Designing an antibody against a four-helix copper-binding protein

A glutamate stands out in the middle of this site, its charged side chain set on a helix rich in alanine and cysteine. The target is a bacterial four-helix bundle copper-binding protein, and the binder is an antibody Fv. Nothing here was measured: structures and outcomes alike are computed.

Target: MADCIRTDHDCADSCHVAINFVARGSSHAKEAVRFCQTLCKACADECDKHEAQHCKACAEACRACEEACKQFLG

Starting binder: VH: EVQLVESGGGLVQPGGSLRLSCAASGFIFLFAYLHWVRQAPGKGLEWVARIVIAIDKTNYADSVKGRFTISADTSKNTAYLQMNSLRAEDTAVYYCARSTFFFFPGYFDYWGQGTLVTVSS VL: DIQMTQSPSSLSASVGDRVTITCRASQDIYYLLAWYQQKPGKAPKLLIYSTSRLESGVPSRFSGSGSGTDFTLTISSLQPEDFATYYCQQHSYDHSTFGQGTKVEIK

The two are predicted to dock like this:
Amino acid sequence: MADCIRTDHDCADSCHVAINFVARGSSHAKEAVRFCQTLCKACADECDKHEAQHCKACAEACRACEEACKQFLG
Amino acid sequence: EVQLVESGGGLVQPGGSLRLSCAASGFIFLFAYLHWVRQAPGKGLEWVARIVIAIDKTNYADSVKGRFTISADTSKNTAYLQMNSLRAEDTAVYYCARSTFFFFPGYFDYWGQGTLVTVSS
Amino acid sequence: DIQMTQSPSSLSASVGDRVTITCRASQDIYYLLAWYQQKPGKAPKLLIYSTSRLESGVPSRFSGSGSGTDFTLTISSLQPEDFATYYCQQHSYDHSTFGQGTKVEIK
Repeated sequence: MADCIRTDHDCADSCHVAINFVARGSSHAKEAVRFCQTLCKACADECDKHEAQHCKACAEACRACEEACKQFLG
Repeated sequence: EVQLVESGGGLVQPGGSLRLSCAASGFIFLFAYLHWVRQAPGKGLEWVARIVIAIDKTNYADSVKGRFTISADTSKNTAYLQMNSLRAEDTAVYYCARSTFFFFPGYFDYWGQGTLVTVSS
Repeated sequence: DIQMTQSPSSLSASVGDRVTITCRASQDIYYLLAWYQQKPGKAPKLLIYSTSRLESGVPSRFSGSGSGTDFTLTISSLQPEDFATYYCQQHSYDHSTFGQGTKVEIK
């Protein structure tokens, strides 16, 4: 549970950074989105280890984030 | 600035169909969850449907399951609610709403202004 | 489905009063509760998410507390612009339900 929650915060923070960089037209936007993708994959993998409803919701959100990053990167 | 603009509401007979649209701007559509929430005249809020844009995953309230379909077109930044087999109890203002960031989604930080659907003979 | 029960359904209060609204879930929702304010003819506005997190731009007189099944919204000193209807919402991942609302009226 604690590992799942901590991973959620890391992933959420990286996605906020990526969204802000993309919105601002930053020349570093693609790197930020790649980092976000990496953390979302790690987050989903960690949350999938747990049966709690909260962790399953986390895993779904992280998988959606990973896919969104993939589609953005092309 | 984030904007959600609903359209497509109107008067329809019971058993009829309507399609609502929610045009979105000011955020990255692909990262969003979009929802429909309705409010019957003088009544409270009722969540209707959700779509997770990036993976095209949908969920519905039991009251509309089998009759309503939520969808999205990422090329147009627009979500839709196809409403079939409409009943008088579907009469409501329909709001489009966005979940904030896809981690722990489900609360709605931005709402459209709503579109009225009236189902009456 | 998770049922959300608000109380009271309405209340009358004066400017400066402390107002408390409660929300009870039919099963454990952990901290996944949001509060909204709605004025007549307008869309709802998010006040609080995840039980106690204030949305940006929301005055600090609004606060939320609780856990599990019992949750509270508090307005520490009611202002004229706070007369509205308030809704709680459980925001679990694939389904959402709202309380029936609490109307706060001027006395």

Each chain is numbered sequentially, without an antibody numbering scheme. Binder residues are labelled heavy or light, and the rest belong to the target. Every step is compared with the baseline, the best design so far.

1. Light Y93M replaces a CDR-L3 tyrosine that lies against Gln53. The variant shows no predicted change in affinity, so the baseline stands. Methionine reaches the same glutamine, which suggests that this contact needs neither a ring nor a hydroxyl.

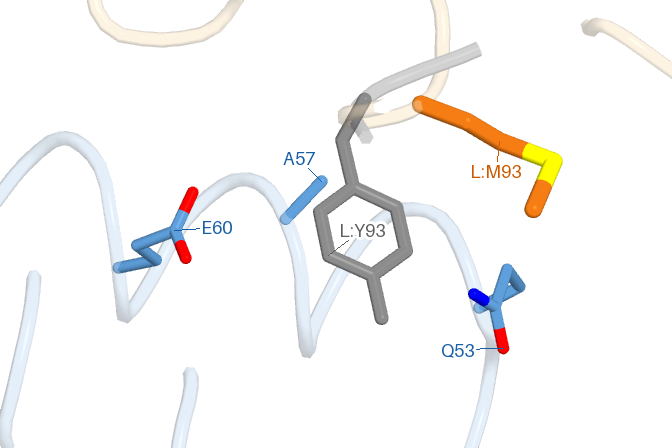
Light Y93M near Gln53, Ala57 and Glu60, with the old side chain gray, the new one orange and target residues blue. Each close-up shows one of several predicted models, with close polar atoms joined by dashes; the text counts only contacts that most of the models share.

2. Heavy F101Y and light Y93W come together, changing a CDR-H3 ring on Ile19 and the tyrosine on Gln53. Computed affinity stays about level, and neither swap is kept. Heavy Tyr101 rests on Cys65, while light Trp93 spans Gln53 and His54. Both spots seem to accept a larger aromatic, with no evident benefit from the pair.

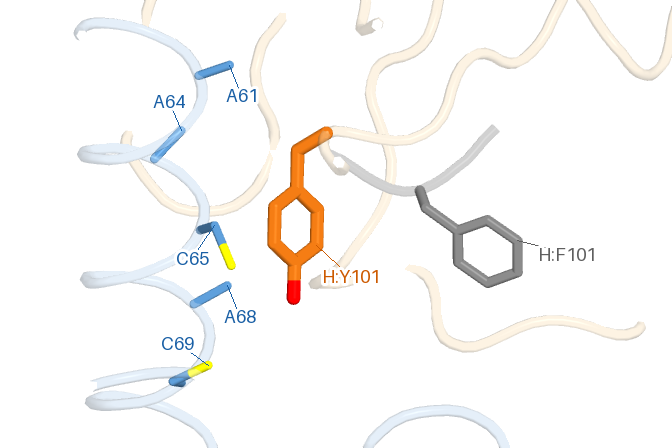
Heavy F101Y near Ala64, Cys65 and Ala68, with the old binder superimposed on the new pose.

3. Heavy F102M changes the next CDR-H3 phenylalanine, which touches Cys15. The model calls this probably neutral, and the baseline stays. Methionine meets Cys15 and His16, so a flexible hydrophobic chain can apparently stand in for the ring.

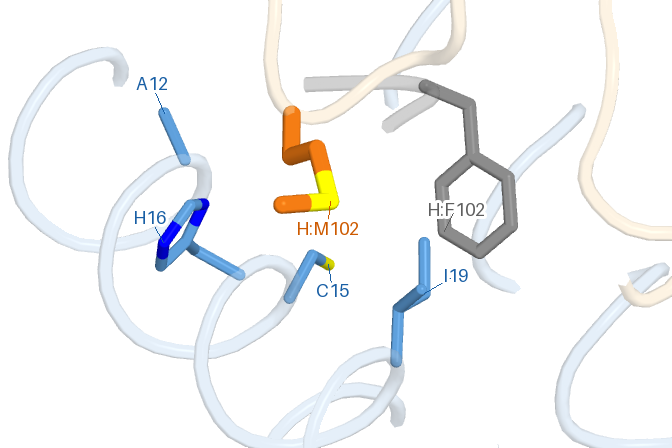
Heavy F102M near Cys15 and His16, with the old binder superimposed on the new pose.

4. Heavy F31K and heavy R50Y replace a CDR-H1 ring on Ala68 and a CDR-H2 arginine that forms a salt bridge with Glu60. The variant is predicted to lose a great deal of affinity and is dropped. The model cannot place it reliably, so there are no new contacts to read. Putting a charge on a nonpolar patch and removing a salt bridge could each hurt, but this step cannot separate them.

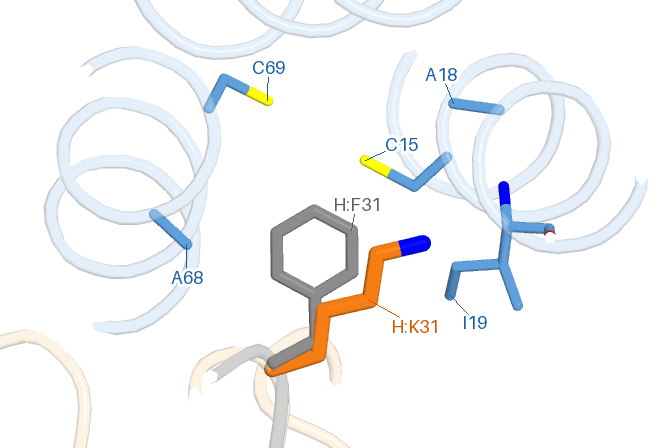
Heavy F31K near Ile19, Ala68 and Cys69, with the variant superimposed on the earlier design's pose.

5. Heavy A32Y enlarges a CDR-H1 residue that has no consistent target contact. The prediction is a gain in affinity, and this becomes the baseline. The tyrosine only grazes Ile19, too little to explain the result. It may help support the neighbouring loops, though that is a guess.

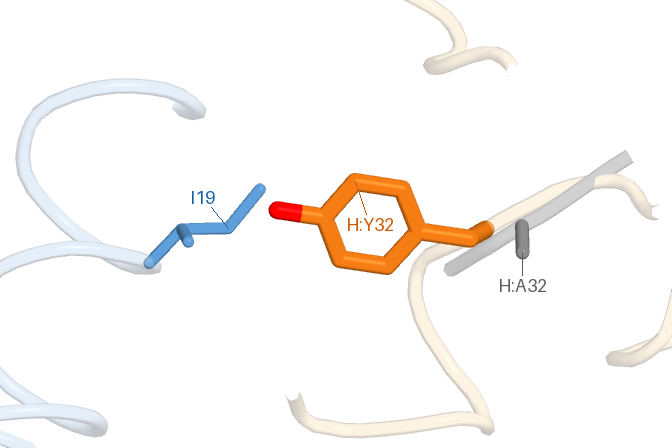
Heavy A32Y and the target's Ile19.

6. Heavy L30D changes a CDR-H1 leucine that sits on Ala68 and Gln71. Predicted affinity falls far below the baseline, and the swap is discarded. No dependable binding pose emerges. Aspartate probably pays for shedding water against a surface that offers it no positive partner.

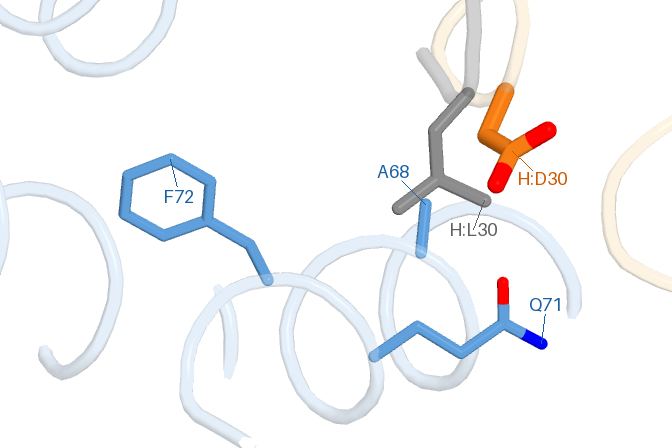
Heavy L30D near Ala68, Gln71 and Phe72.

7. Heavy L30F puts a ring in place of that same leucine on Ala68 and Gln71. This is probably a worse binder, according to the model, so leucine stays. Phenylalanine touches the same residues, while heavy Phe103 trades His9 for Asp8. Its milder penalty compared with aspartate suggests that nonpolar character matters most, with leucine's shape fitting better than a ring.

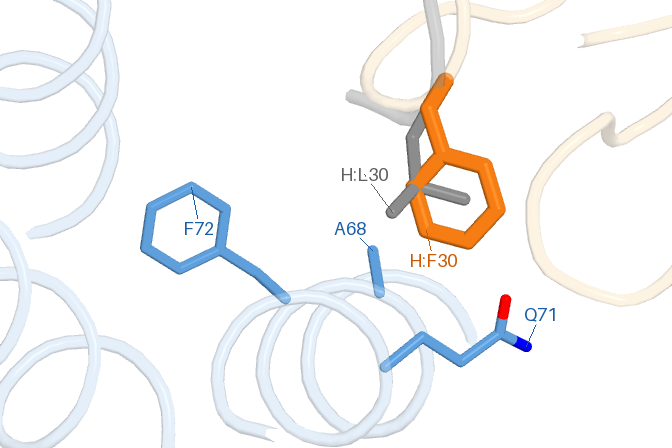
Heavy L30F near Ala68, Gln71 and Phe72.

8. Heavy F101I and heavy F103E replace CDR-H3 rings that touch Cys65 and His9, respectively, in the current baseline. The variant roughly keeps its computed affinity and is not carried forward. Isoleucine holds on to Cys65, and glutamate lies against His16. Neither ring looks essential, and the histidine-bearing edge may be polar enough to accommodate a charge.

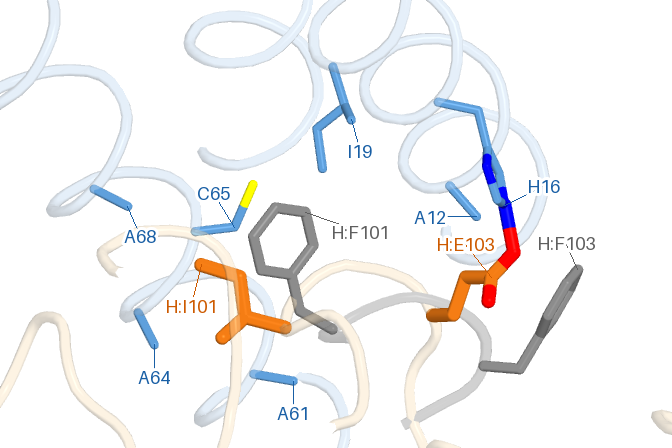
Heavy F101I and F103E near His16, Ala64 and Cys65.

9. Heavy F31L and heavy F102E alter a ring on Ile19, Ala68 and Phe72 and another on Ala12, Cys15 and His16. The result is a large predicted loss in affinity, so both are dropped. The complex cannot be modelled with confidence. Since methionine is tolerated at heavy 102, a charge on that largely nonpolar patch is a plausible culprit, but the smaller residue at heavy 31 could also be responsible.

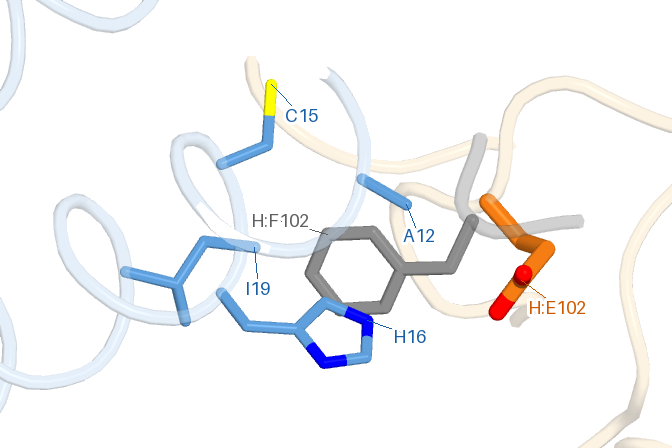
Heavy F102E near Ala12, Cys15, His16 and Ile19.

10. Light Y30H replaces a CDR-L1 tyrosine that leans on His54 and hydrogen-bonds to it. Modelled affinity hardly departs from the baseline, which stays. The new histidine makes no lasting target contact, so the tyrosine's interaction probably contributes little.

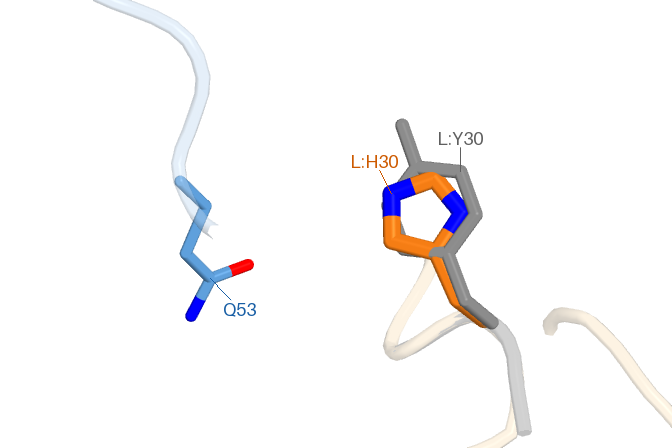
Light Y30H near Gln53, with the old binder superimposed on the new pose.

11. Heavy A54S comes with heavy F104P. The CDR-H2 alanine touches Ala68 and hydrogen-bonds to Gln71 through its backbone, while the CDR-H3 phenylalanine contacts Asp8, Cys58 and Ala61. The model expects a better binder, and both swaps enter the baseline. Serine keeps alanine's contacts, touches Glu67 and adds a hydrogen bond to the backbone of Ala64. Proline has no regular target contact. Elsewhere, heavy Tyr33 gains a hydrogen bond to Glu60, light Tyr30 loses its bond to His54, and heavy Phe31 leaves Phe72. The new hydrogen bonds or a stiffer CDR-H3 could explain the gain, and neither swap can take sole credit.

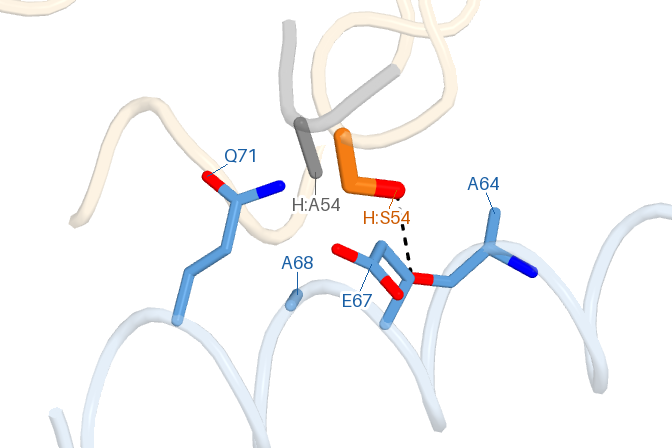
Heavy A54S near Ala64, Glu67, Ala68 and Gln71.

12. Heavy S54D changes that new serine, which is bonded to Ala64 and Gln71 and nestled against Glu67 and Ala68. The variant loses predicted affinity, so serine remains. The binder adopts a different pose, with the aspartate hydrogen-bonded to His16. A larger, negative side chain probably fits poorly beside Glu67, where alanine and serine both sit comfortably.

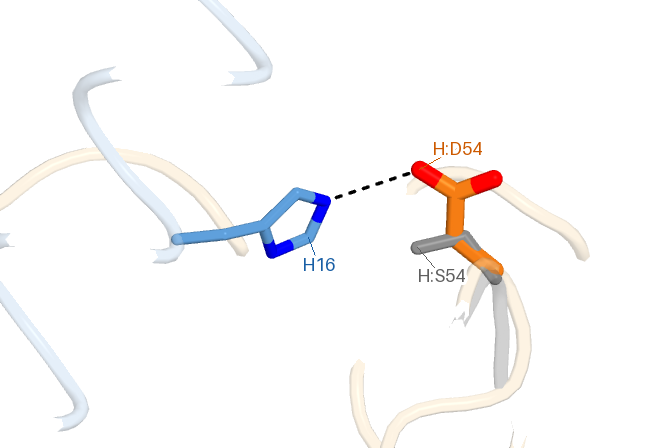
Heavy S54D and His16, with the old binder superimposed on the new pose.

13. Light Y93G removes the side chain resting on Gln53. The calculation gives essentially no change in affinity, and tyrosine stays. Glycine only brushes Gln53, while heavy Pro105 picks up Ala57. Together with methionine and tryptophan, this suggests that the position is undemanding in these designs.

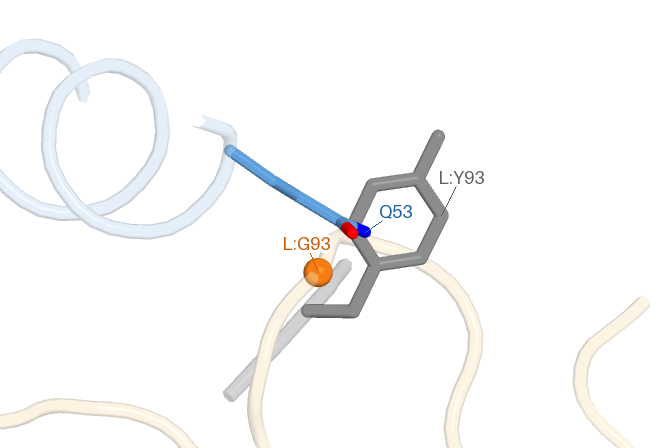
Light Y93G and the target's Gln53.

14. Light S92L changes a CDR-L3 serine that only skims Gln53, His54 and Ala57. Predicted affinity improves on the baseline, and the swap is kept. Leucine settles against Gln53 and His54, while light Tyr93 moves from Gln53 to Ala57 and Glu60. The larger nonpolar side chain probably fills space that serine leaves open, and its neighbour's move may help too.

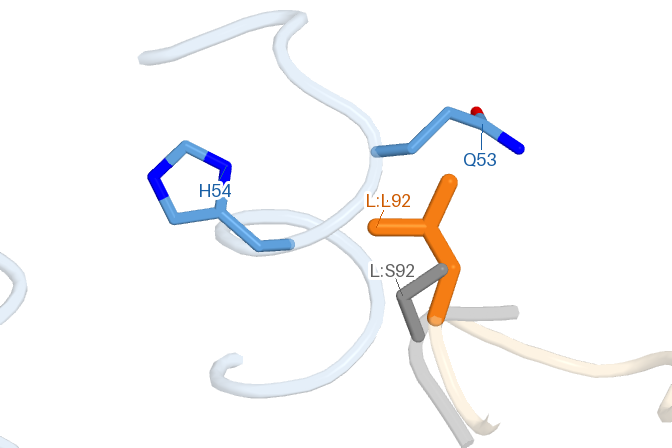
Light S92L near Gln53 and His54.

15. Heavy K57Q replaces a CDR-H2 lysine that lies along Glu60 and forms a salt bridge with it. The model expects a much worse binder, so lysine stays. Glutamine still hydrogen-bonds to Glu60, but heavy Tyr33 loses its bond there and light Leu92 comes off His54. A neutral hydrogen bond apparently cannot replace the positive charge.

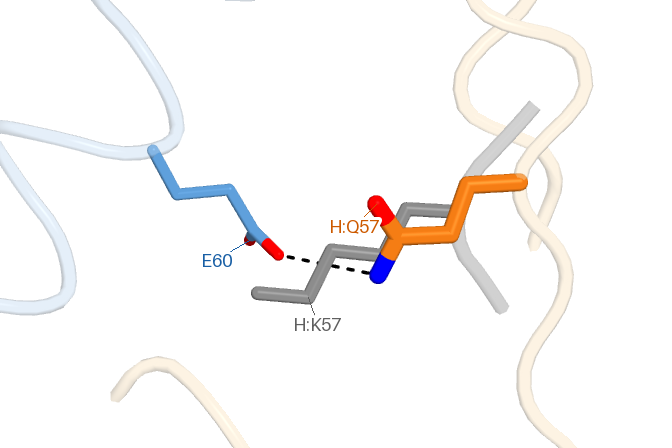
Heavy K57Q and the target's Glu60.

16. Heavy F101V shrinks the ring now resting on Ala64 and Cys65. The variant gives up computed affinity and is set aside. Valine touches both residues plus Ala68, but the pose shifts. Heavy Ile28 leaves Ile19 and Val22, heavy Phe31 trades Ile19 for Val22 and Phe72, and heavy Phe102 reaches Ala18. Tyrosine and isoleucine are tolerated in earlier paired swaps, so valine may simply be too small to preserve the fit.

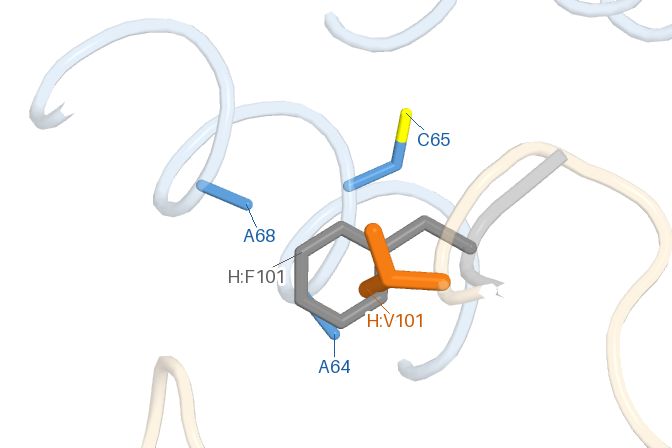
Heavy F101V near Ala64, Cys65 and Ala68, with the old binder superimposed on the new pose.

17. Light L32W and light H91N change a CDR-L1 leucine in faint contact with His54 and a CDR-L3 histidine with no stable target contact. The prediction is a loss in affinity, and neither is kept. Tryptophan presses against His54, and asparagine stays off the target. Light Leu92 loses His54 and heavy Ile28 loses Ile19. The indole may crowd out the leucine, though the asparagine could also disturb the loop.

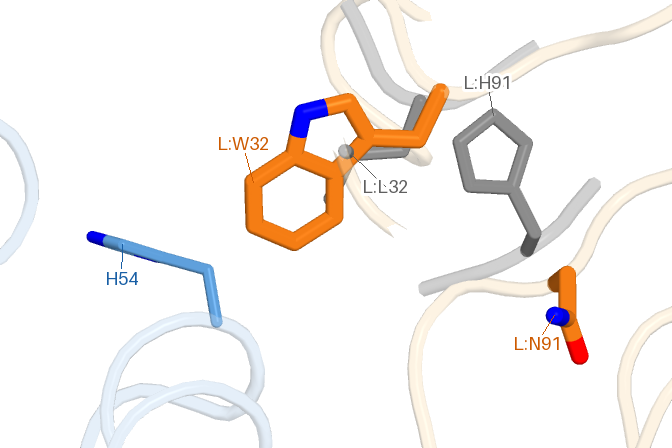
Light L32W and H91N, with the target's His54.

The best design is the one from step 14, carrying heavy A32Y, A54S and F104P and light S92L. It is predicted to bind far better than the start, with moderate confidence in the modelled interface.

Final binder: VH: EVQLVESGGGLVQPGGSLRLSCAASGFIFLFYYLHWVRQAPGKGLEWVARIVISIDKTNYADSVKGRFTISADTSKNTAYLQMNSLRAEDTAVYYCARSTFFFPPGYFDYWGQGTLVTVSS VL: DIQMTQSPSSLSASVGDRVTITCRASQDIYYLLAWYQQKPGKAPKLLIYSTSRLESGVPSRFSGSGSGTDFTLTISSLQPEDFATYYCQQHLYDHSTFGQGTKVEIK

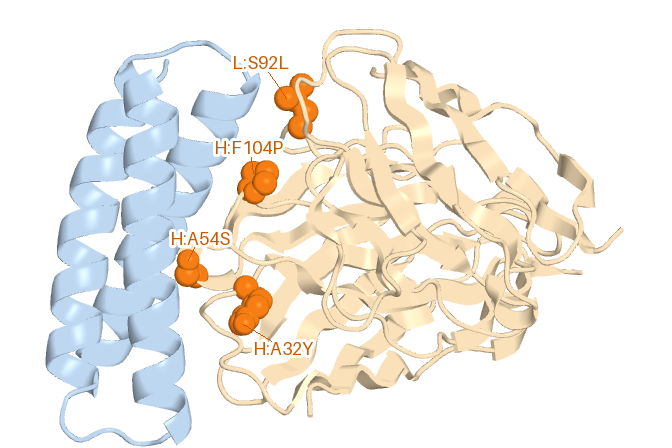
The final complex, with the target pale blue, the binder pale orange and side chains that differ from the start shown as orange spheres.

For this target, the predictions favor positive charge at Glu60, supplied by heavy Lys57 and Arg50 and joined by a hydrogen bond from heavy Tyr33. The evidence is clearest for the lysine. They also favor nonpolar cover over the patch around Cys15, Ile19, Cys65 and Ala68: leucine at heavy 30, phenylalanine at heavy 31, a hydrophobe larger than valine at heavy 101, and phenylalanine or methionine at heavy 102.

Heavy 54 suits a small, neutral residue, with serine favored in combination with heavy Pro104. Tyrosine is preferred over alanine at heavy 32, and leucine at light 92 covers Gln53 and His54. Light 30, light 93 and heavy 103 look more forgiving. The models argue against neutralizing heavy Lys57, putting aspartate at heavy 30 or 54 and, less certainly, placing charge at heavy 31 or 102 or crowding His54.